# A minibinder for the response regulator PdtaR

A methionine sits midway along a short helical stretch of PdtaR, a transcriptional regulatory protein from Candidatus Aminicenantes bacterium ADurb.Bin147. Two isoleucines, a valine and several charged residues surround it, forming the site for a 65-residue helical minibinder.

Target sequence: MTEAAGRPLILIVEDEIIIAMEIQVRLESAGFAVCGLASSGEKAITLAREKNPDLVLMDITLKGPLDGLETAGRIQAEKSIPVIFLSATDDEAVLRRIREARLGLSLAKPFKEADLIAAVRVSLGL

Starting binder: PPFSAEELRRYRAILRLLVRMARRGEDLERVAKGFKKVFALFRRAGMAAEAERIVDEVVREERNQ

This is the structural model for those sequences.
């Protein structure tokens, strides 16, 4: 049996499908695998439970009753999975909430591909 | 302005992902919106015919897997 442990598994939580797929293409080109594209907090929780990703990329602003911070908290209450937040805001209050809750790293949109890949590697200990 | 070779490769990959989701019946409303957005980007770049050719090629390639 060939070992395939060199491909960390990433869940992408982003409602805008083209943005999610652009991220997926870049991550796959960098040697990561994507287990799903969740469009809501509820779907993200379900996929995280079912697919057991090594990392979650989480848009802070999600449609529906759960925002990205609440969604990340619920996922992390069940499993110790690192989260990287994707933010369209430079609002210091939002960034402080992420830091104070110790939920994960954050990247401001628009982000460079190199910054995304670096954040993923850091979060995974690579 | 026309797409660079790198941009074209990326949009081809995105179109392939959209085709795969459509064939699985997943998120069909989002998939339809995704195709509309990508085709609009190709039209803006003056490459509408290329978008159609790429989708035909990708559909054929996915069927043959």
């Amino acid at each position: 049996m060939t070992e395939a442990a060199g491909r960390p598994l990433i869940l992408i939580v982003e409602d805008e499908i083209i943005i999610a797929m652009e991220i997926q293409v870049r991550l796959e080109s960098a040697g990561f695998a994507v287990c799903g594209l969740a469009s809501s907090g509820e779907k993200a929780i379900t996929l995280a439970r079912e697919k057991n990703p090594d990392l979650v990329l989480m848009d802070i602003t999600l449609k529906g009753p759960l925002d990205g911070l609440e969604t990340a908290g619920r996922i992390q209450a069940e499993k110790s999975i690192p989260v990287i937040f994707l933010s369209a805001t430079d609002d210091e209050a939002v960034l402080r909430r992420i830091r104070e809750a110790r939920l994960g790293l954050s990247l401001a949109k628009p982000f460079k591909e190199a910054d995304l890949i670096a954040a993923v590697r850091v979060s995974l200990g690579l | 302005p026309p797409f660079s070779a790198e941009e074209l490769r990326r949009y081809r990959a995105i179109l392939r992902l959209l085709v795969r989701m459509a064939r699985r019946g997943e998120d069909l409303e989002r998939v339809a919106k995704g195709f509309k957005k990508v085709f609009a980007l190709f039209r803006r770049a003056g490459m509408a015919a290329e978008a159609e050719r790429i989708v035909d090629e990708v559909v054929r390639e996915e069927r043959n897997q």

All structures are models, and every effect on binding is computed from them rather than measured.

At the start, the binder's helix 1 lays Ile14, Leu17, Leu18 and its own Met21 against target Met21, with Ala13 on target Val25. From helix 2, Arg30 meets target Ile17 and Ser39, while Lys37 and Val38 cover target Ile18. Each step makes swaps in the template, the best binder so far, and is compared with it.

## Helix 1 and the target's methionine

What does Leu17Tyr/Met21Val do to the complex? Computed binding goes down sharply. In the template, both binder residues rest on target Met21, with Leu17 also reaching target Gln24 and the methionine reaching target Ile17. The variant has no reliable pose, but a bulky ring beside a shortened side chain may fit this surface poorly.

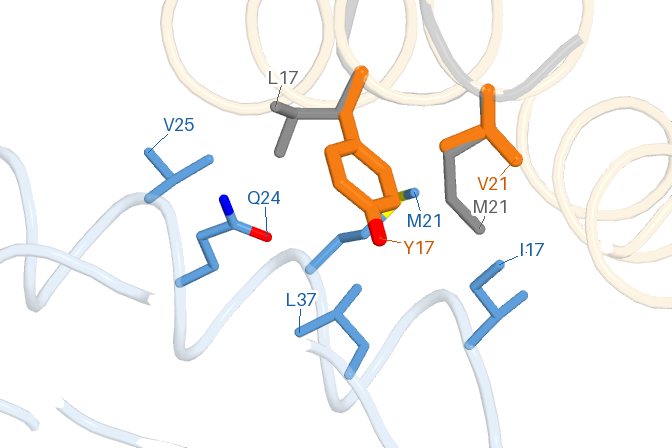
Leu17Tyr/Met21Val overlaid on the template's pose near target Ile17, Met21 and Gln24, with old side chains gray, new ones orange and target residues blue. Here and below, any dashes link polar atoms that lie close in one sampled model; the description keeps to bonds found in a majority of the models.

How does Arg10Glu/Val38Tyr fare? It underperforms badly in silico. Binder Arg10 lies near the like-charged target Arg26, so reversing its charge looks sensible. However, tyrosine may be too large to replace Val38 against target Ile18. The model cannot place this variant with confidence, and either swap could be responsible.

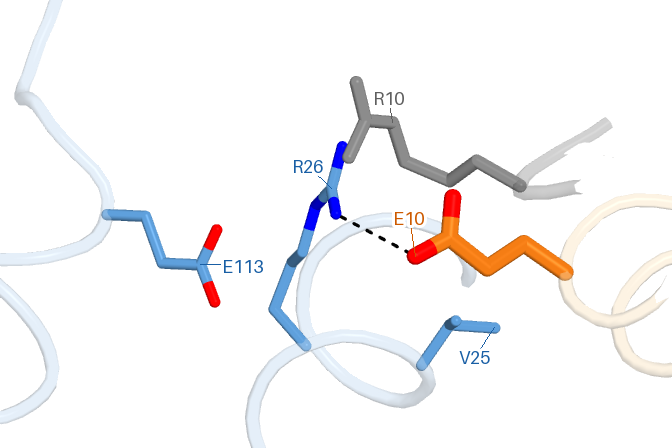
Arg10Glu with target Val25, Arg26 and Glu113.

What follows from Leu17Asp/Asp27Ala? The binder is far less likely to bind, by the model, and again has no dependable pose. Its loop residue Asp27 has no stable contact to lose. Leu17 does, and putting a carboxylate against greasy target Met21 probably costs both packing and hydration.

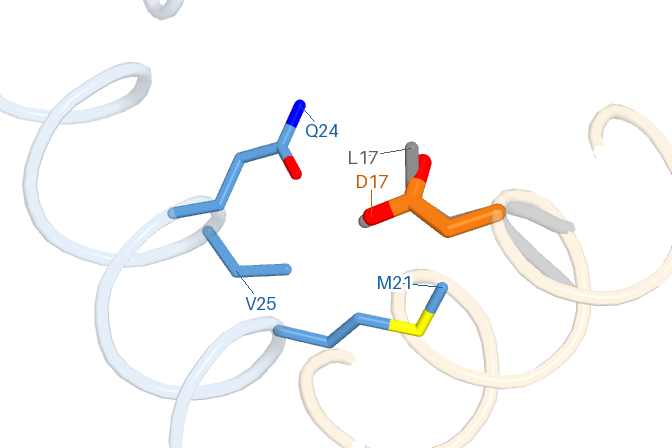
Leu17Asp superimposed on the template's pose beside target Met21, Gln24 and Val25.

And Arg10Leu/Asp27Met/Gly34Ala? This trio is predicted to destabilize the complex severely, leaving its arrangement uncertain. Leucine removes the positive charge near target Arg26, and methionine removes a loop charge. Binder Gly34 just grazes target Ile17 and Ile18, where even an added methyl group might crowd the helices.

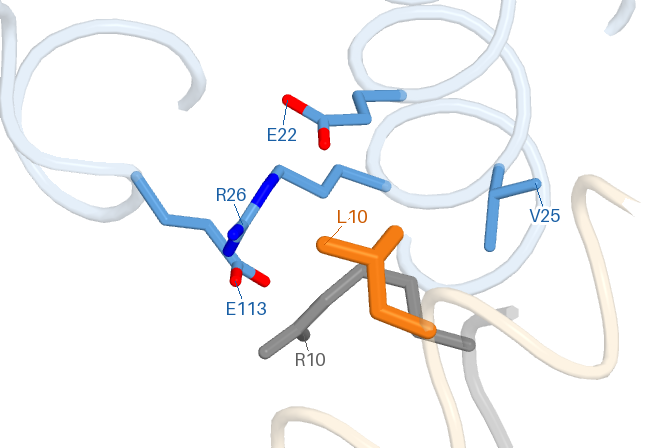
Arg10Leu, set onto the template's pose, with target Glu22, Val25 and Arg26.

## Helix 2 and the isoleucine pair

Where does Met21His/Leu41Tyr leave the design? Computed binding goes up, and this becomes the template. Binder His21 stays on target Met21 but gives up target Ile17. Tyr41 brushes target Ile18, whereas the leucine had no lasting contact. A ring can pack well against methionine sulfur, and tyrosine may extend the cover over the isoleucine, though the two contributions cannot be separated.

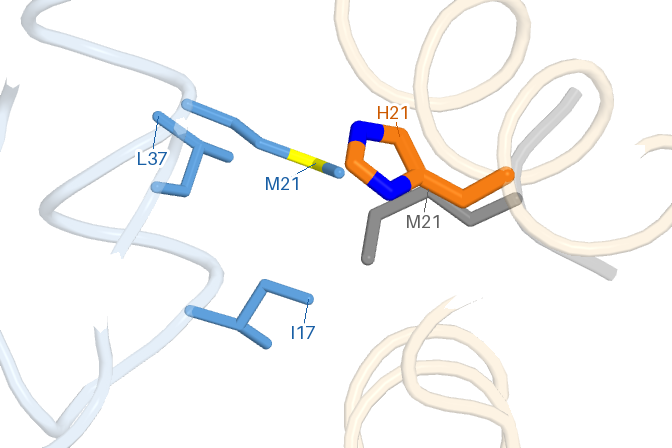
Met21His among target Ile17, Met21 and Leu37.

What is the effect of Gly34Pro/Lys37Phe? The variant underperforms by a wide margin in silico. Pro34 presses more closely on target Ile17 and Ile18, but proline tends to distort a helix. Phe37 loses both the lysine's salt bridge to target Glu16 and its packing on Ile18, and binder Val38 leaves Ile18 too. Binder Asp27 now pairs with target Lys43, while binder Glu6 approaches the like-charged target Glu113, suggesting a shifted pose.

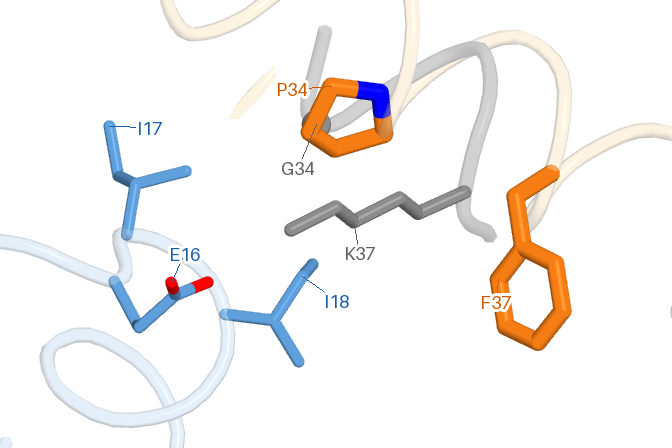
Gly34Pro/Lys37Phe facing target Glu16, Ile17 and Ile18.

## The two flanks of the site

How does Arg10Tyr/Lys37Ser compare? It is less likely to bind, by the model. Binder Tyr10 replaces an unfavorable charge pairing with packing on target Glu22, Val25 and Arg26. Ser37, however, is short and neutral, and holds neither target Glu16 nor Ile18. That loss plausibly outweighs anything the ring adds.

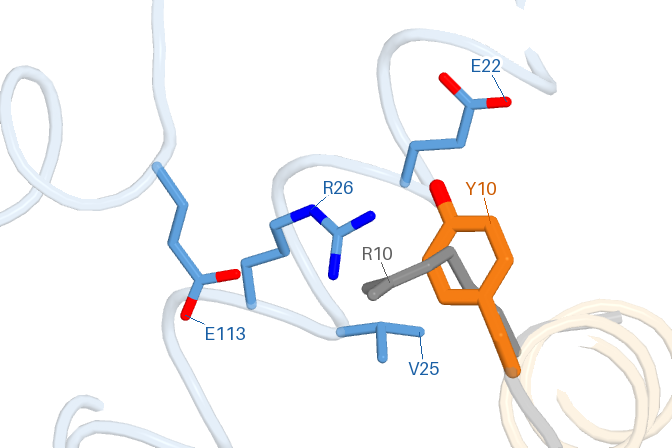
Arg10Tyr alongside target Glu22, Val25 and Arg26.

What about Arg10Leu/Lys33Glu? The pair is predicted to stabilize the complex and is carried into the template. Binder Leu10 settles on target Val25 and Glu22, and the repulsion with target Arg26 disappears. Position 33 has no persistent contact before or after, so leucine is the likelier source of the gain. This also suggests that the earlier Arg10Leu variant suffered from its swaps at 27 or 34.

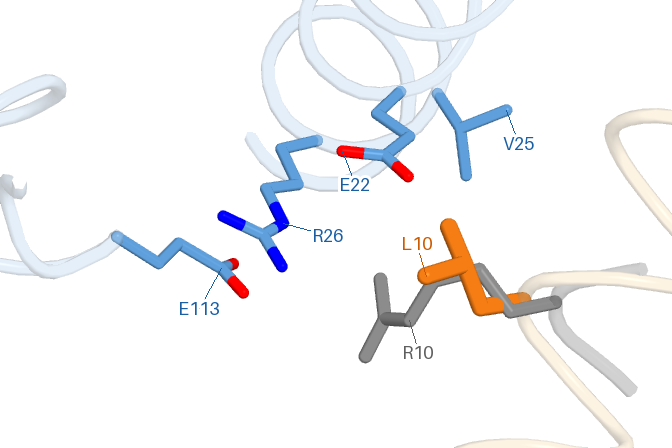
Arg10Leu next to target Glu22, Val25 and Arg26.

What happens with Leu10Gln/His21Leu/Arg30Leu? Computed binding falls steeply. All three binder positions loosen: Gln10 leaves target Val25 and only skims Glu22 and Arg26, Leu21 hardly reaches target Met21, and Leu30 keeps just a trace of arginine's contact with target Ile17 and Ser39. Binder Ile14 also loses target Glu22, and binder Glu33 nears the like-charged target Glu16. Closer packing of Tyr41 on target Ile18 apparently cannot compensate.

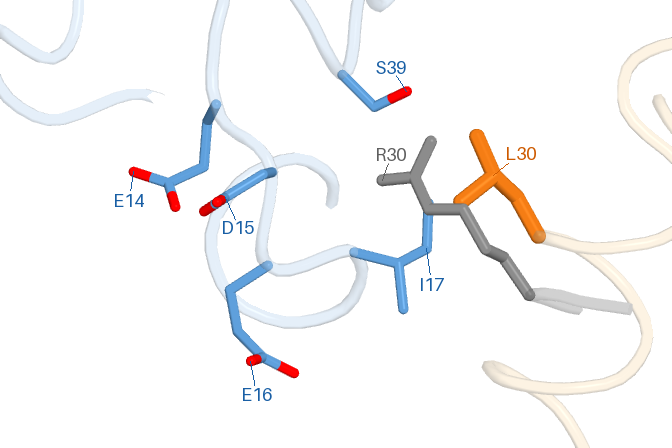
Arg30Leu near target Glu16, Ile17 and Ser39.

## The loops and outer surfaces

How does the binder respond to Glu26Ile/Glu29Asp/Ala32Asp? It outperforms the template in silico and replaces it. None of these positions, in the loop and early helix 2, touches the target consistently in either version, so contacts do not explain the gain. An effect on how the loop sets up helix 2 is possible.

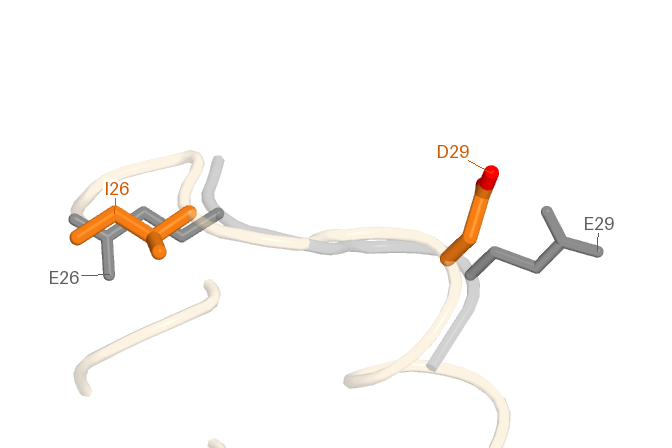
Glu26Ile/Glu29Asp, with no target residue near enough to draw.

What comes of Ala5Glu/Tyr11Leu/Asp27Glu? The variant is much less likely to bind, by the model. Binder Asp27 lightly touches target Ile17 in this template, and the longer Glu27 instead forms a salt bridge with target Lys43. Meanwhile binder Val38 loses target Ile18. Positions 5 and 11 stay clear of the target, although Tyr11 might support the binder's own fold.

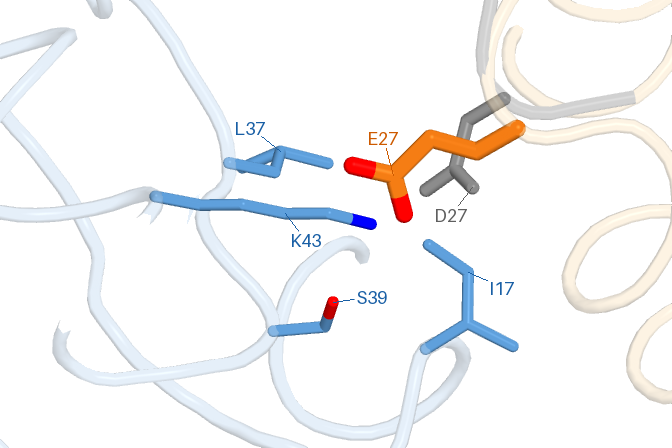
Asp27Glu with target Ile17, Ser39 and Lys43.

What does Phe3Leu/Arg23Met change? Computed binding goes down. Neither binder position has a regular partner on the target, before or after, yet Val38 again comes away from target Ile18. The cause is unclear, but it may be an indirect change in how the binder's helices sit.

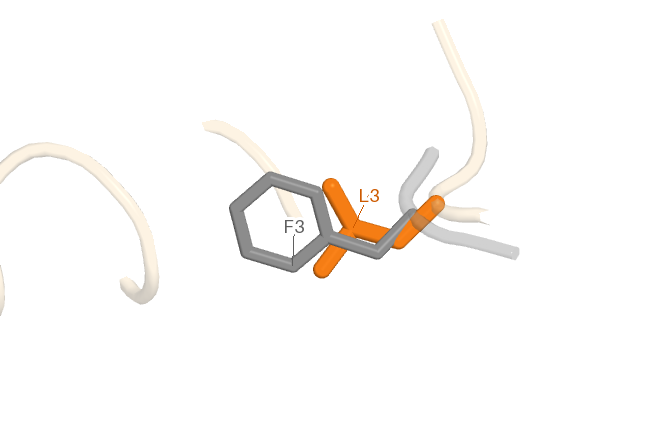
Phe3Leu, with no target residue within drawing range.

How does Asp56Ala/Asn64Ala turn out? Computed binding is about the same, and the template stays. Both residues belong to the binder's helix 3 and make no sustained contact with the target. Neither do the alanines, so there is probably little at the interface to gain or lose.

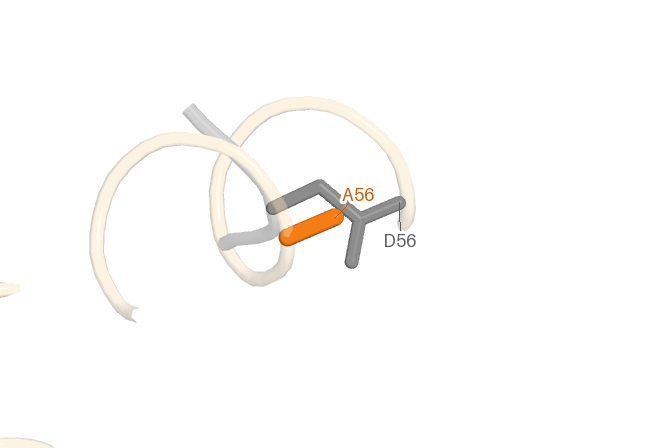
Asp56Ala, with no target residue close enough to show.

## Helix 1 beside Glu22 and Val25

What is the result of Ile14Trp/Gly34Tyr? It is predicted to destabilize the complex greatly, and no trustworthy pose emerges. Binder Ile14 now nests among target Ile18, Met21 and Glu22, while Gly34 lies just against the isoleucine pair. Large rings at these two close approaches probably hold the proteins apart.

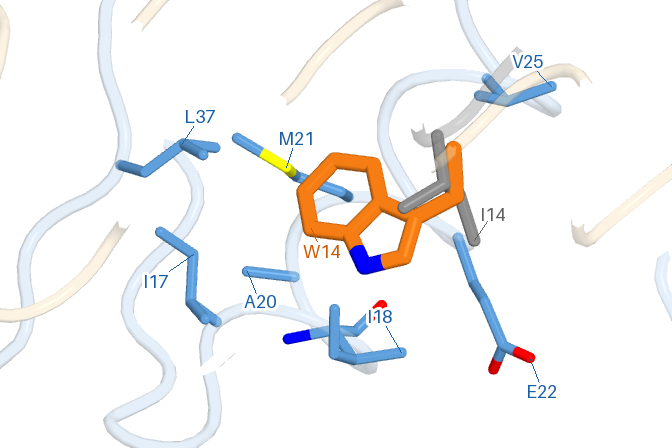
Ile14Trp overlaid on the template's pose amid target Ile18, Met21, Glu22 and Val25.

How does Leu10Phe/Tyr11Phe perform? It underperforms heavily in silico. Binder Phe10 keeps target Glu22 and Val25 and adds Arg26, and binder Asp27 pairs with target Lys43. Yet binder Ile14 and Val38 both lose target Ile18. The larger ring may tilt the binder, or the missing hydroxyl at position 11, which is off the interface, may matter internally.

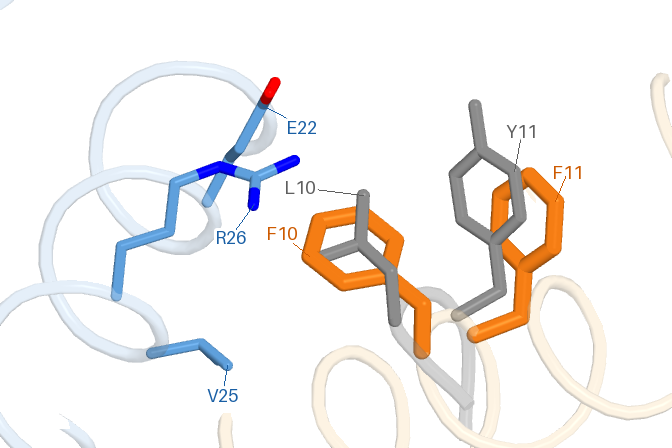
Leu10Phe/Tyr11Phe near target Glu22, Val25 and Arg26.

And what of Tyr11Ser/Ile14Val? Computed binding drops a long way. Binder Val14, one carbon smaller than isoleucine, retains target Met21 and Glu22 but no longer reaches Ile18, while binder Leu10 picks up target Arg26. Ser11 makes no contact, so the drop could reflect lost packing at 14, lost internal support at 11, or both.

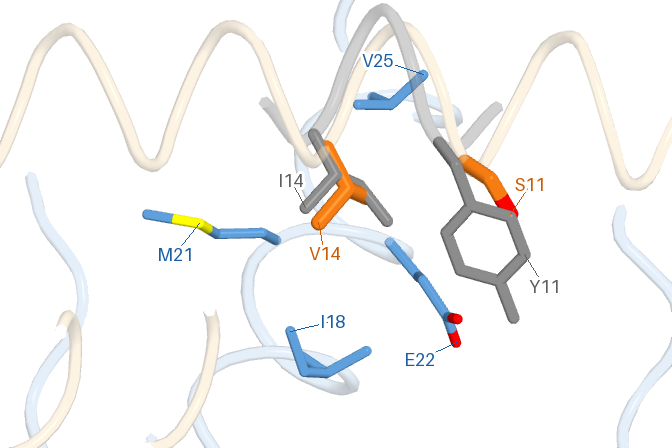
Tyr11Ser/Ile14Val with target Ile18, Met21, Glu22 and Val25.

## The whole interface

The best design combines Met21His/Leu41Tyr, Arg10Leu/Lys33Glu and Glu26Ile/Glu29Asp/Ala32Asp. By the model, it is far more likely to bind than the starting design, and its interface is confidently predicted.

Final binder: PPFSAEELRLYRAILRLLVRHARRGIDLDRVDEGFKKVFAYFRRAGMAAEAERIVDEVVREERNQ

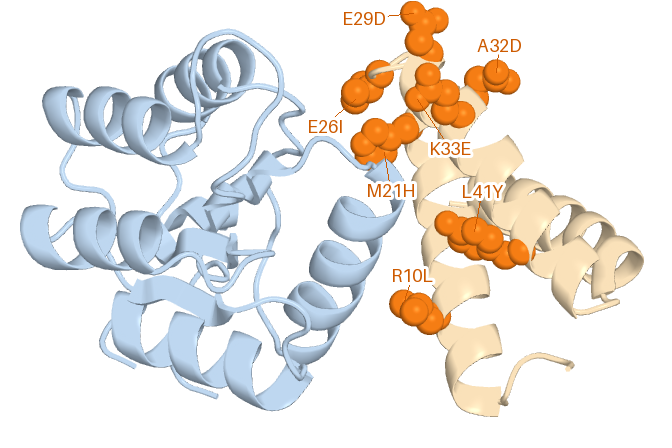
The final complex, with the target pale blue, the binder pale orange and side chains changed from the start as orange spheres.

The predictions favor snug, moderately sized side chains on the target's hydrophobic patch. Binder Ile14, Leu17, Leu18 and His21 surround target Met21, while Ala13 and an uncharged, aliphatic Leu10 cover target Val25. Target Ile18 is held by binder Ile14, Val38 and Lys37, and every variant that loses one of these contacts fares worse. Long basic side chains suit the polar edge, with Lys37 bridging to target Glu16 and Arg30 lying along target Ile17 and Ser39.

Since all swaps came in groups, individual preferences remain inferences. The models favor keeping binder Gly34, Tyr11 and Asp27, whose replacements always accompany large losses. They disfavor charge at binder position 17, a positive charge facing target Arg26, and aromatic rings at binder positions 10, 14, 17, 34, 37 and 38. A salt bridge to target Lys43 is not worth seeking at the expense of packing on target Ile18.